Client: Which surface of the target does the binder cover?

Consultant: The target is a GFA family protein from Sphingomonas, possibly just one domain of it. An antibody Fv covers strands near its N-terminus, an extended stretch running between short helical turns, and neighbouring loops. All structures and binding outcomes here are computed predictions, not measurements.

Client: Here is the target: MALHGSCHCSAVSFKAPAPEQITRCNCTYCDRVGALWAYCPPEDFTLLSEPAALLTYVPNEGSHYSCSTCGMVTHGRSPNCEDRDGEKMSYNVRMDVDFDRTAIHIIDLDGRHQW

And the starting Fv: VH: QVQLVQSGAEVKKPGASVKVSCKASGYDISKLVINWVRQAPGQGLEWIGWIDPDDGRTKYNEKFKGRVTMTRDTSISTAYMELSRLRSDDTAVYYCATLIVKDEYAEYYWGQGTLVTVSS VL: DIQMTQSPSSLSASVGDRVTITCKASQNINAILAWFQQKPGKAPKALIYSASRLESGVPSRFSGSGSGTDFTLTISSLQPEDFATYYCQQNRGYPPTFGQGTKLEIK

Backbone model:
Amino acid sequence: MALHGSCHCSAVSFKAPAPEQITRCNCTYCDRVGALWAYCPPEDFTLLSEPAALLTYVPNEGSHYSCSTCGMVTHGRSPNCEDRDGEKMSYNVRMDVDFDRTAIHIIDLDGRHQW
Amino acid sequence: QVQLVQSGAEVKKPGASVKVSCKASGYDISKLVINWVRQAPGQGLEWIGWIDPDDGRTKYNEKFKGRVTMTRDTSISTAYMELSRLRSDDTAVYYCATLIVKDEYAEYYWGQGTLVTVSS
Amino acid sequence: DIQMTQSPSSLSASVGDRVTITCKASQNINAILAWFQQKPGKAPKALIYSASRLESGVPSRFSGSGSGTDFTLTISSLQPEDFATYYCQQNRGYPPTFGQGTKLEIK
Repeated sequence: MALHGSCHCSAVSFKAPAPEQITRCNCTYCDRVGALWAYCPPEDFTLLSEPAALLTYVPNEGSHYSCSTCGMVTHGRSPNCEDRDGEKMSYNVRMDVDFDRTAIHIIDLDGRHQW
Repeated sequence: QVQLVQSGAEVKKPGASVKVSCKASGYDISKLVINWVRQAPGQGLEWIGWIDPDDGRTKYNEKFKGRVTMTRDTSISTAYMELSRLRSDDTAVYYCATLIVKDEYAEYYWGQGTLVTVSS
Repeated sequence: DIQMTQSPSSLSASVGDRVTITCKASQNINAILAWFQQKPGKAPKALIYSASRLESGVPSRFSGSGSGTDFTLTISSLQPEDFATYYCQQNRGYPPTFGQGTKLEIK
């Protein structure tokens, strides 16, 4: 099963594993964006759009990607953390409007006070 | 290295259907999206649609909706495109193609093409 | 649909010439444009993606430029193997669309 994400204008699209777990971070970036994050190894994430479809924002060590046309935040790269084995791709579950996430628990992260 | 190998040329009569296959090697087909594109003799290229072999999700160009069906069999790493109610202006070379993007690098891969001739 | 219009439709040139081919989109596609080369009886081969990025294994005599609606493909010194038909393709939106092609012939 896969999640098929697309920005609103369809210029950026990707596929990734259907998540079993969704994360919401309250750090100042994520809170402004309102994204719902899932994570997978880079080999499980497939970007279906050319690089020019993306804008890159690198506030710290990770990267966030948005559509260069409509501005939707679609995915990113998260740095290696002690509880993860290597770099991970993050993807915004909101980008698949057909994905039923009602049965999936959202884990809230307190990035504002810990990061 | 990804390689896309297509089924052989076909001759069909108007009103028939044709099913073209595209076999991927050198990459897990379930991680690709397979596009189908056609080229009529002496003409340019026209996108037909795509299939995600992992879950069978498709997107079709509206021009072909109702006549095209894309399917897959991941056990043999193969995607299919079937075009029904053929008419003479469907005569074309049909290609499968995929785009693989890693970091800032993009690679396009095309099958060798399948000539479909529709004649009475 | 986003229409892609190439100029010229055909072009005669000599080995060593500098050649430019243009592609115009009917609406802004940012830089989401690829260039393909096609020889008779063969599948298209990608040369350029994202308007200006060279595909792996493509000679440096090929270059691309442009953003928005106006794009160019340049061959700085034409070689015998470059005689082919060239297509641009936008991928900003569905359906992806191609230019009508530019046939480059030996003079």

How do we name positions?

Consultant: H: and L: mark the antibody's heavy and light chains, each numbered sequentially, and unprefixed residues belong to the target. Each mutant is compared with the baseline, the best design so far.

Client: What happens with H:K31A plus L:R53Y?

Consultant: Predicted affinity decreases, and no reliable pose emerges. In CDR-H1, H:Lys31 forms a salt bridge with Asp44 and hydrogen-bonds to the Glu43 backbone, which alanine's side chain cannot do. L:Arg53 in CDR-L2 only grazes Pro51. The lysine looks the likelier loss, but the mutations come together.

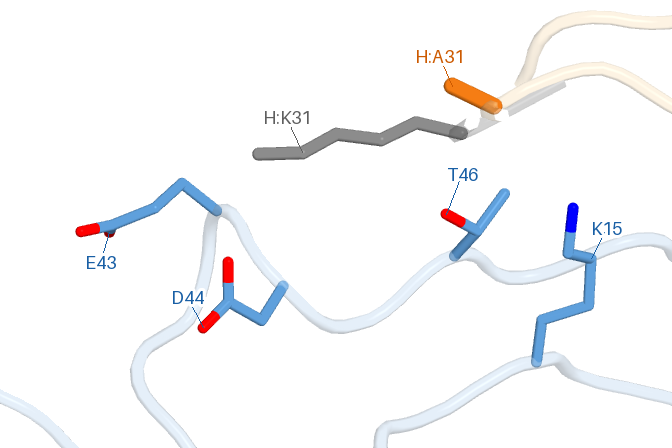
H:K31A beside Lys15, Glu43, Asp44 and Thr46, with the old side chain gray, the new one orange and target residues blue. Here and below, any dashes link polar atoms that lie close in one sampled model; the text follows the consensus of the predictions, so the two can differ.

Client: And L:S50I?

Consultant: It is inferior by the score. L:Ser50 in CDR-L2 hydrogen-bonds with Glu50 and the Ala52 backbone. Isoleucine still touches Ala52 but loses those bonds, and L:Asn30 lets go of Ser68. This spot seems to prefer a small polar group.

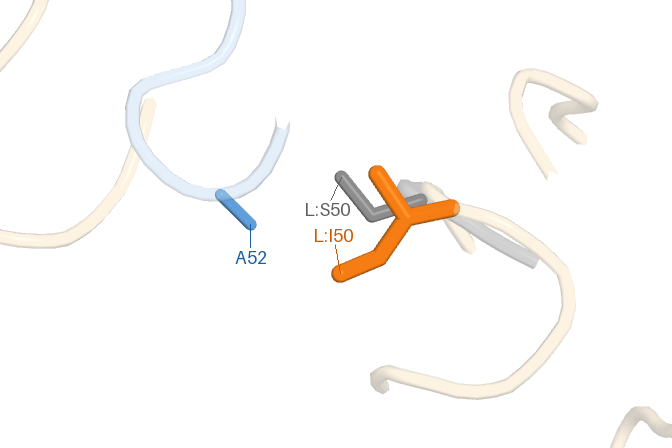
L:S50I near Ala52, with the old binder laid onto the new pose.

Client: What about H:K102E, in CDR-H3?

Consultant: Predicted affinity increases, and this becomes the baseline. Neither residue holds a steady target contact here, so the contacts don't explain the gain. Possibly a negative charge suits a loop whose H:Asp103 already pairs with Arg77.

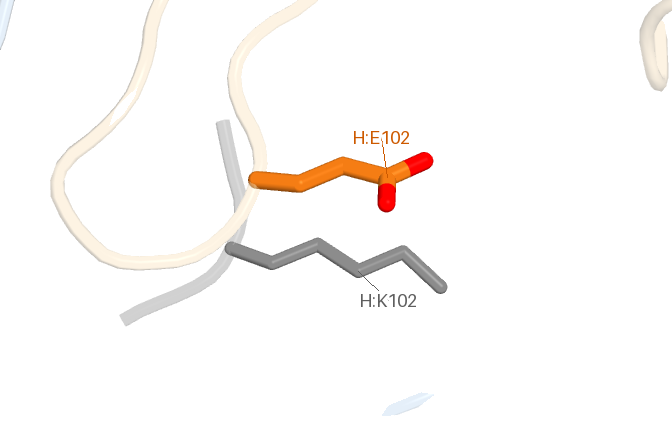
H:K102E, with no target residue close enough to draw.

Client: How does H:Y105F with H:Y108L fare?

Consultant: It underperforms badly in silico. Both sit in CDR-H3. H:Tyr105 only brushes Pro51, but H:Tyr108 hydrogen-bonds to Glu50, and neither replacement keeps a steady contact. Taking a polar partner from that carboxylate is a plausible cost, though it isn't isolated.

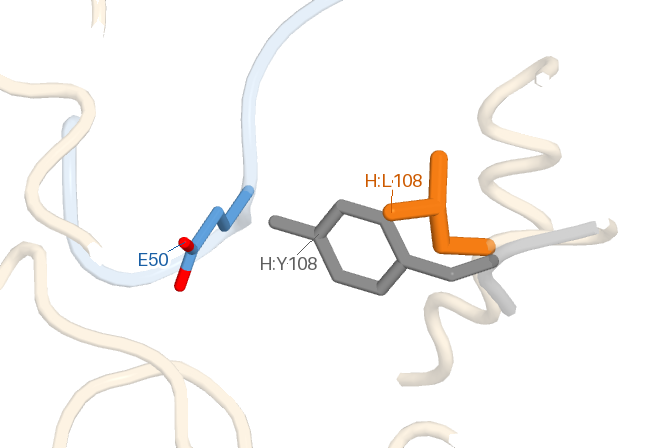
H:Y108L near Glu50.

Client: What does H:V33F do?

Consultant: Predicted affinity is essentially unchanged, so the baseline stays. H:Val33 in CDR-H1 touches Leu48, while the larger ring also reaches His4, Lys15 and Thr46. Meanwhile H:Arg57 loses its salt bridge to Asp96, which may offset the extra packing.

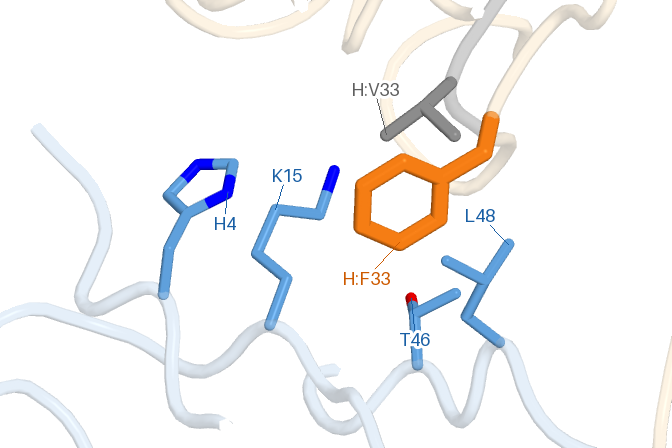
H:V33F among His4, Lys15, Thr46 and Leu48.

Client: And H:V33F together with H:V101S?

Consultant: This mutant outperforms the baseline in silico, and both mutations carry forward. The ring packs as before. In CDR-H3, H:Ser101 keeps valine's contact with Leu47 and adds a hydrogen bond to the Ser49 backbone. Since phenylalanine alone is neutral, the serine appears to make the difference, at least alongside that ring, probably by satisfying an exposed backbone group.

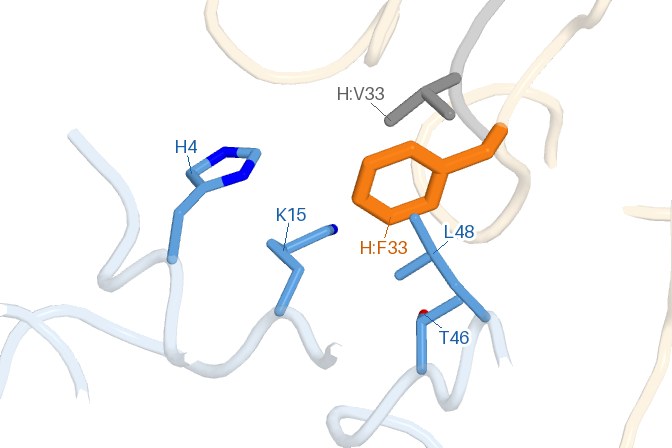
H:V33F with His4, Lys15, Thr46 and Leu48 around it.

Client: What comes of H:D55L plus H:Y108S?

Consultant: Predicted affinity decreases sharply, with no trustworthy pose. H:Asp55 in CDR-H2 hydrogen-bonds to His4 and lies against Met1, while H:Tyr108 bonds to and leans on Glu50. Leucine has no polar side chain and serine has little reach, so either could be responsible.

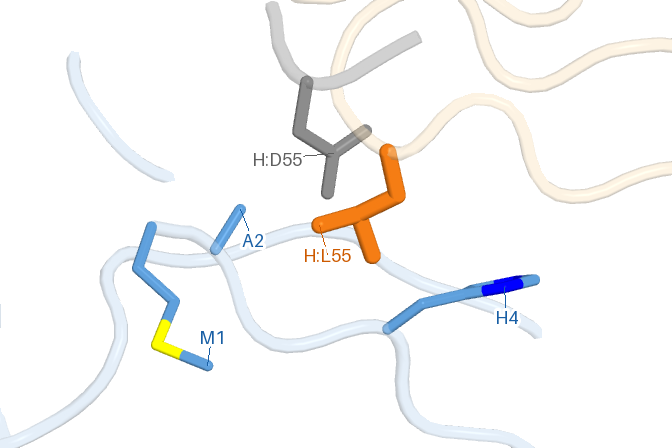
H:D55L near Met1, Ala2 and His4.

Client: How about H:D55Q with H:A106L?

Consultant: That pair is expected to hurt greatly, and its placement is uncertain too. Glutamine can hydrogen-bond, but it is longer than aspartate and uncharged, so it may fit His4 poorly. H:Ala106 in CDR-H3 just skims Pro51, where leucine could crowd the loop. The effects can't be separated.

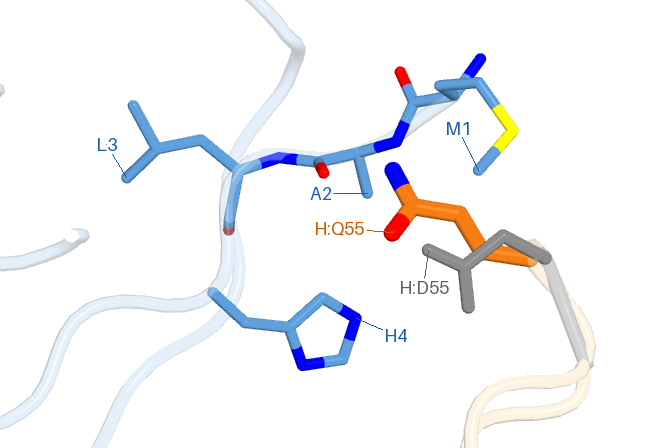
H:D55Q near Met1, Ala2, Leu3 and His4, with the mutant laid onto the earlier design's pose.

Client: What about L:A34R, in CDR-L1?

Consultant: It is level with the baseline by the score, and isn't kept. Alanine hardly reaches Glu50, whereas arginine forms a salt bridge with it. However, H:Tyr108 loses its hold on the same glutamate, so this looks like an exchange of partners.

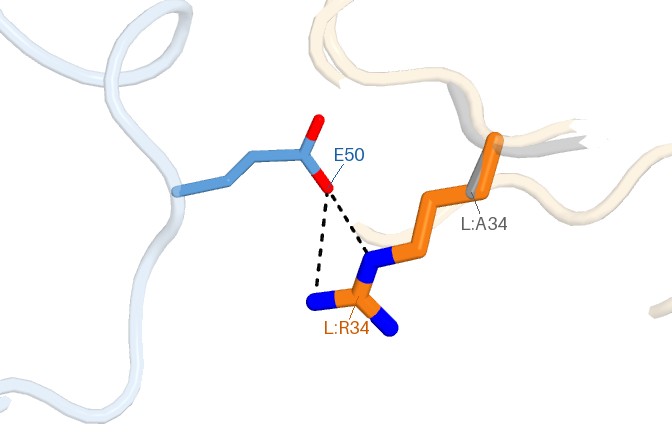
L:A34R beside Glu50.

Client: And H:L99P plus H:S101T?

Consultant: The mutant is far inferior by the score and has no dependable pose. H:Leu99 in CDR-H3 lightly borders the stretch from Leu47 to Glu50, where H:Ser101 bonds to the backbone. Proline may distort the loop, or threonine's extra methyl may misalign the hydroxyl.

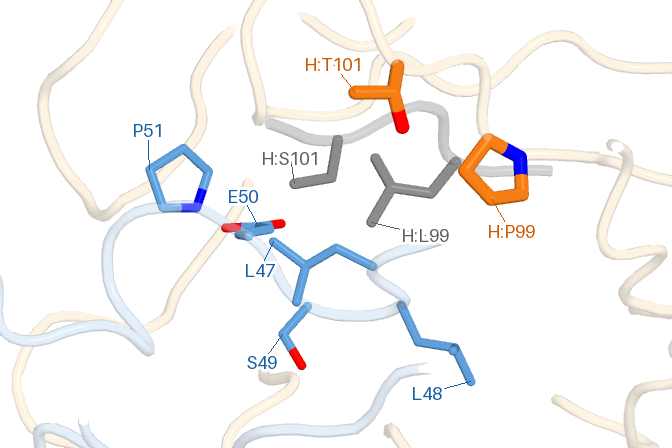
H:S101T and H:L99P along Leu47 to Pro51, with the mutant laid onto the earlier design's pose.

Client: What does H:S30R with L:N30L give?

Consultant: A large decrease in predicted affinity. Position H:30 in CDR-H1 bonds to Lys15 through its backbone, and arginine preserves that, although H:Asp54 loses its salt bridge to Lys15. In CDR-L1, leucine replaces asparagine's hydrogen bonds to Ser68 and Thr69 with mere packing. Both the added charge near a lysine and the lost amide could contribute.

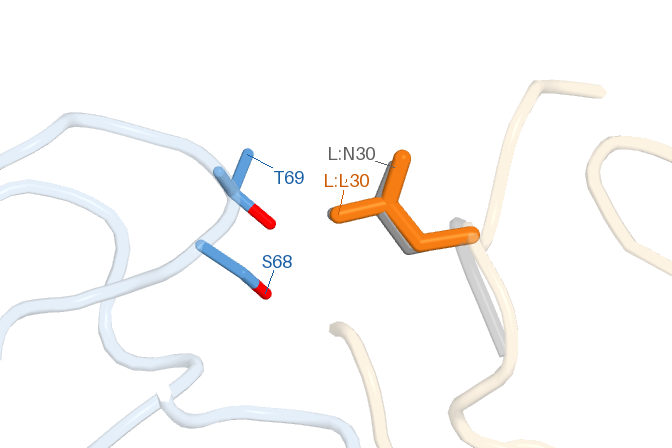
L:N30L beside Ser68 and Thr69.

Client: How do H:P53L and H:R57Y fare together?

Consultant: They are superior by the score and join the baseline. Both lie in CDR-H2. Position H:53 has no steady target contact either way, and tyrosine rests against His4 as arginine does. H:Lys31 also trades its bonds to Asp44 and Thr46 for one to the Phe45 backbone. An aromatic ring may suit the histidine, or removing proline may relax the loop, but the contacts don't settle it.

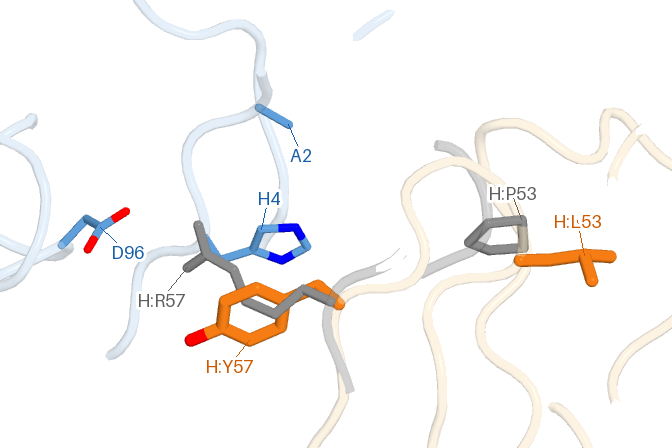
H:R57Y and H:P53L with Ala2, His4 and Asp96.

Client: What about L:I32Y plus L:R53F?

Consultant: They are expected to hurt substantially. L:Ile32 in CDR-L1 fits against Ala52 and Ala53. Tyrosine keeps Ala53 but exchanges Ala52 for Ala11, and L:Asn30 loses a hydrogen bond to Ser68. L:Phe53 gives up arginine's faint touch on Pro51. The tyrosine may be too bulky here, though it shares any blame.

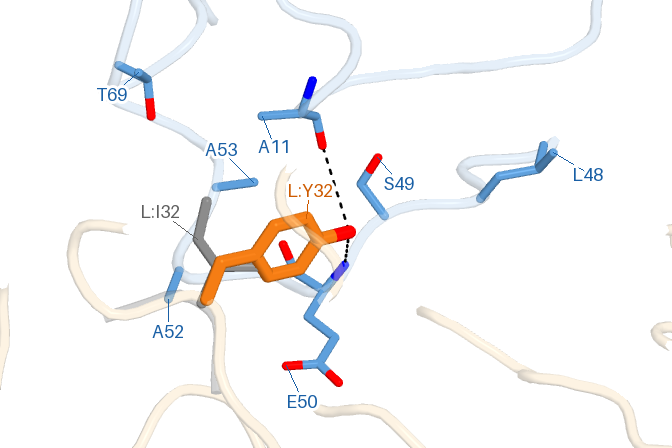
L:I32Y near Ala11, Ala52, Ala53 and Thr69.

Client: And L:R53K alone?

Consultant: It makes no real difference in silico, so arginine stays. The marginal contact with Pro51 disappears, which suggests it matters little. Lysine keeps the positive charge, so this doesn't show that any residue would do.

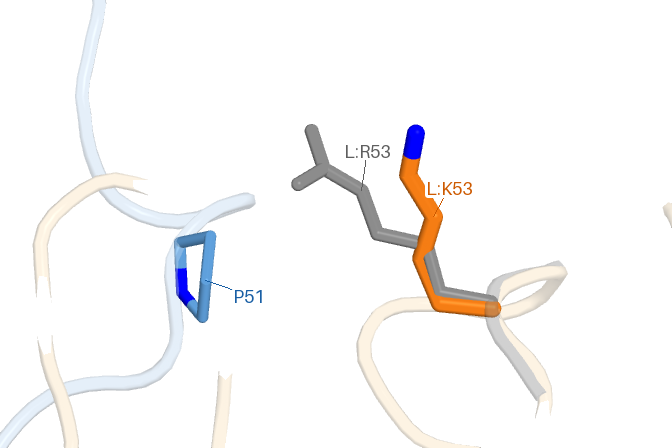
L:R53K near Pro51.

Client: What happens with L:S50G and L:R92L?

Consultant: Predicted affinity decreases. Glycine retains the backbone bond to Glu50 but loses serine's other bonds to Glu50 and Ala52. In CDR-L3, leucine preserves arginine's backbone pairing with Ala11 and its contact with Thr69. That points toward the missing hydroxyl, without proving it.

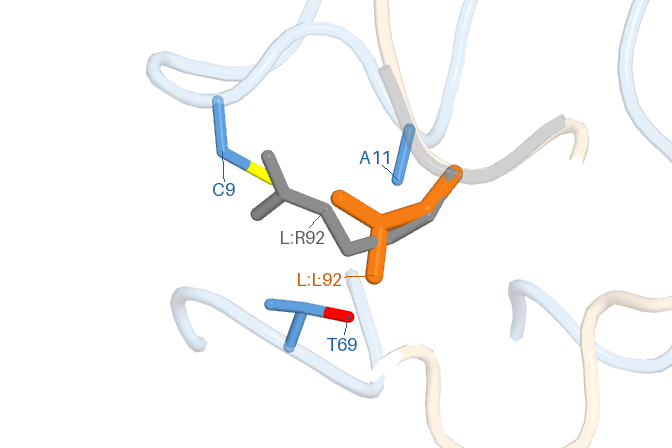
L:R92L near Cys9, Ala11 and Thr69.

Client: How about L:L33N with L:S50R?

Consultant: This mutant underperforms by a wide margin in silico. L:Arg50 gains a salt bridge to Glu50 but abandons Ala52. The pose shifts, and H:Ser101 loses its bond to Ser49. Position L:33 in CDR-L1 goes from scarcely touching Glu50 to no steady contact. Arginine may be too long, or asparagine may unsettle its loop.

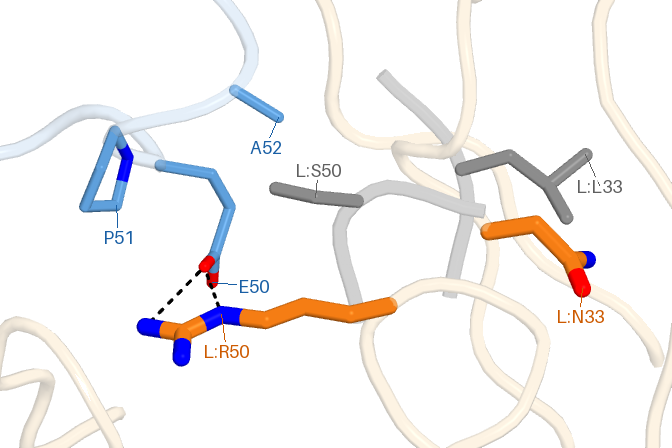
L:S50R and L:L33N near Glu50, Pro51 and Ala52.

Client: And H:E102N plus L:S50V?

Consultant: Predicted affinity decreases steeply. In the current baseline H:Glu102 forms a salt bridge with Arg77, while asparagine merely brushes Leu47 and Pro51. Valine contacts Pro51 and Ala52 but loses serine's hydrogen bonds, and L:Tyr49 comes off Pro51. Each mutation removes a polar anchor, so both probably contribute.

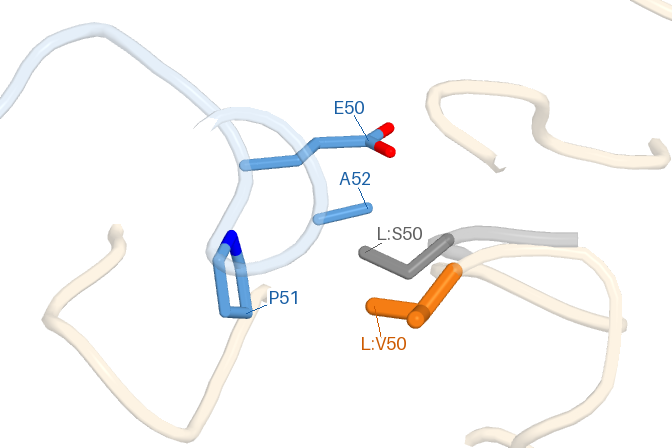
L:S50V beside Glu50, Pro51 and Ala52.

Client: Which design comes out best overall?

Consultant: The one carrying H:V33F, H:P53L, H:R57Y, H:V101S and H:K102E, with its light chain unchanged. It is far superior to the start by the score, and its interface is predicted with confidence.

Its sequence is: VH: QVQLVQSGAEVKKPGASVKVSCKASGYDISKLFINWVRQAPGQGLEWIGWIDLDDGYTKYNEKFKGRVTMTRDTSISTAYMELSRLRSDDTAVYYCATLISEDEYAEYYWGQGTLVTVSS VL: DIQMTQSPSSLSASVGDRVTITCKASQNINAILAWFQQKPGKAPKALIYSASRLESGVPSRFSGSGSGTDFTLTISSLQPEDFATYYCQQNRGYPPTFGQGTKLEIK

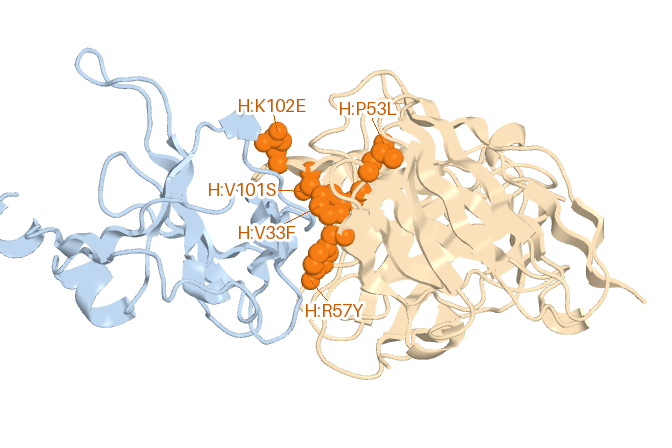
The whole final complex, with the target pale blue, the binder pale orange and side chains that differ from the start as orange spheres.

Client: So what does this target want from a binder?

Consultant: The predictions favor acidic residues facing its basic ones: H:Asp52 and H:Asp54 at Lys15, and H:Glu102 and H:Asp103 at Arg77. His4 takes hydrogen bonds from H:Asp52 and H:Asp55. The rings of H:Phe33 and H:Tyr57 fit beside it, though neither is shown to help alone.

Along the stretch from Ser49 to Ala53, they favor small hydroxyls at H:101 and L:50 to bond with the backbone, a polar partner such as H:Tyr108 for Glu50, and a compact hydrophobe at L:32. At the edges, they favor keeping H:Lys31 near Phe45 and L:Asn30 at Ser68 and Thr69.

They argue against trading these polar groups for hydrophobic ones, most clearly at L:50, where every mutant replacing serine fares worse. Extra contacts alone are no guarantee either: a new salt bridge that displaces existing hydrogen bonds brings no predicted gain here.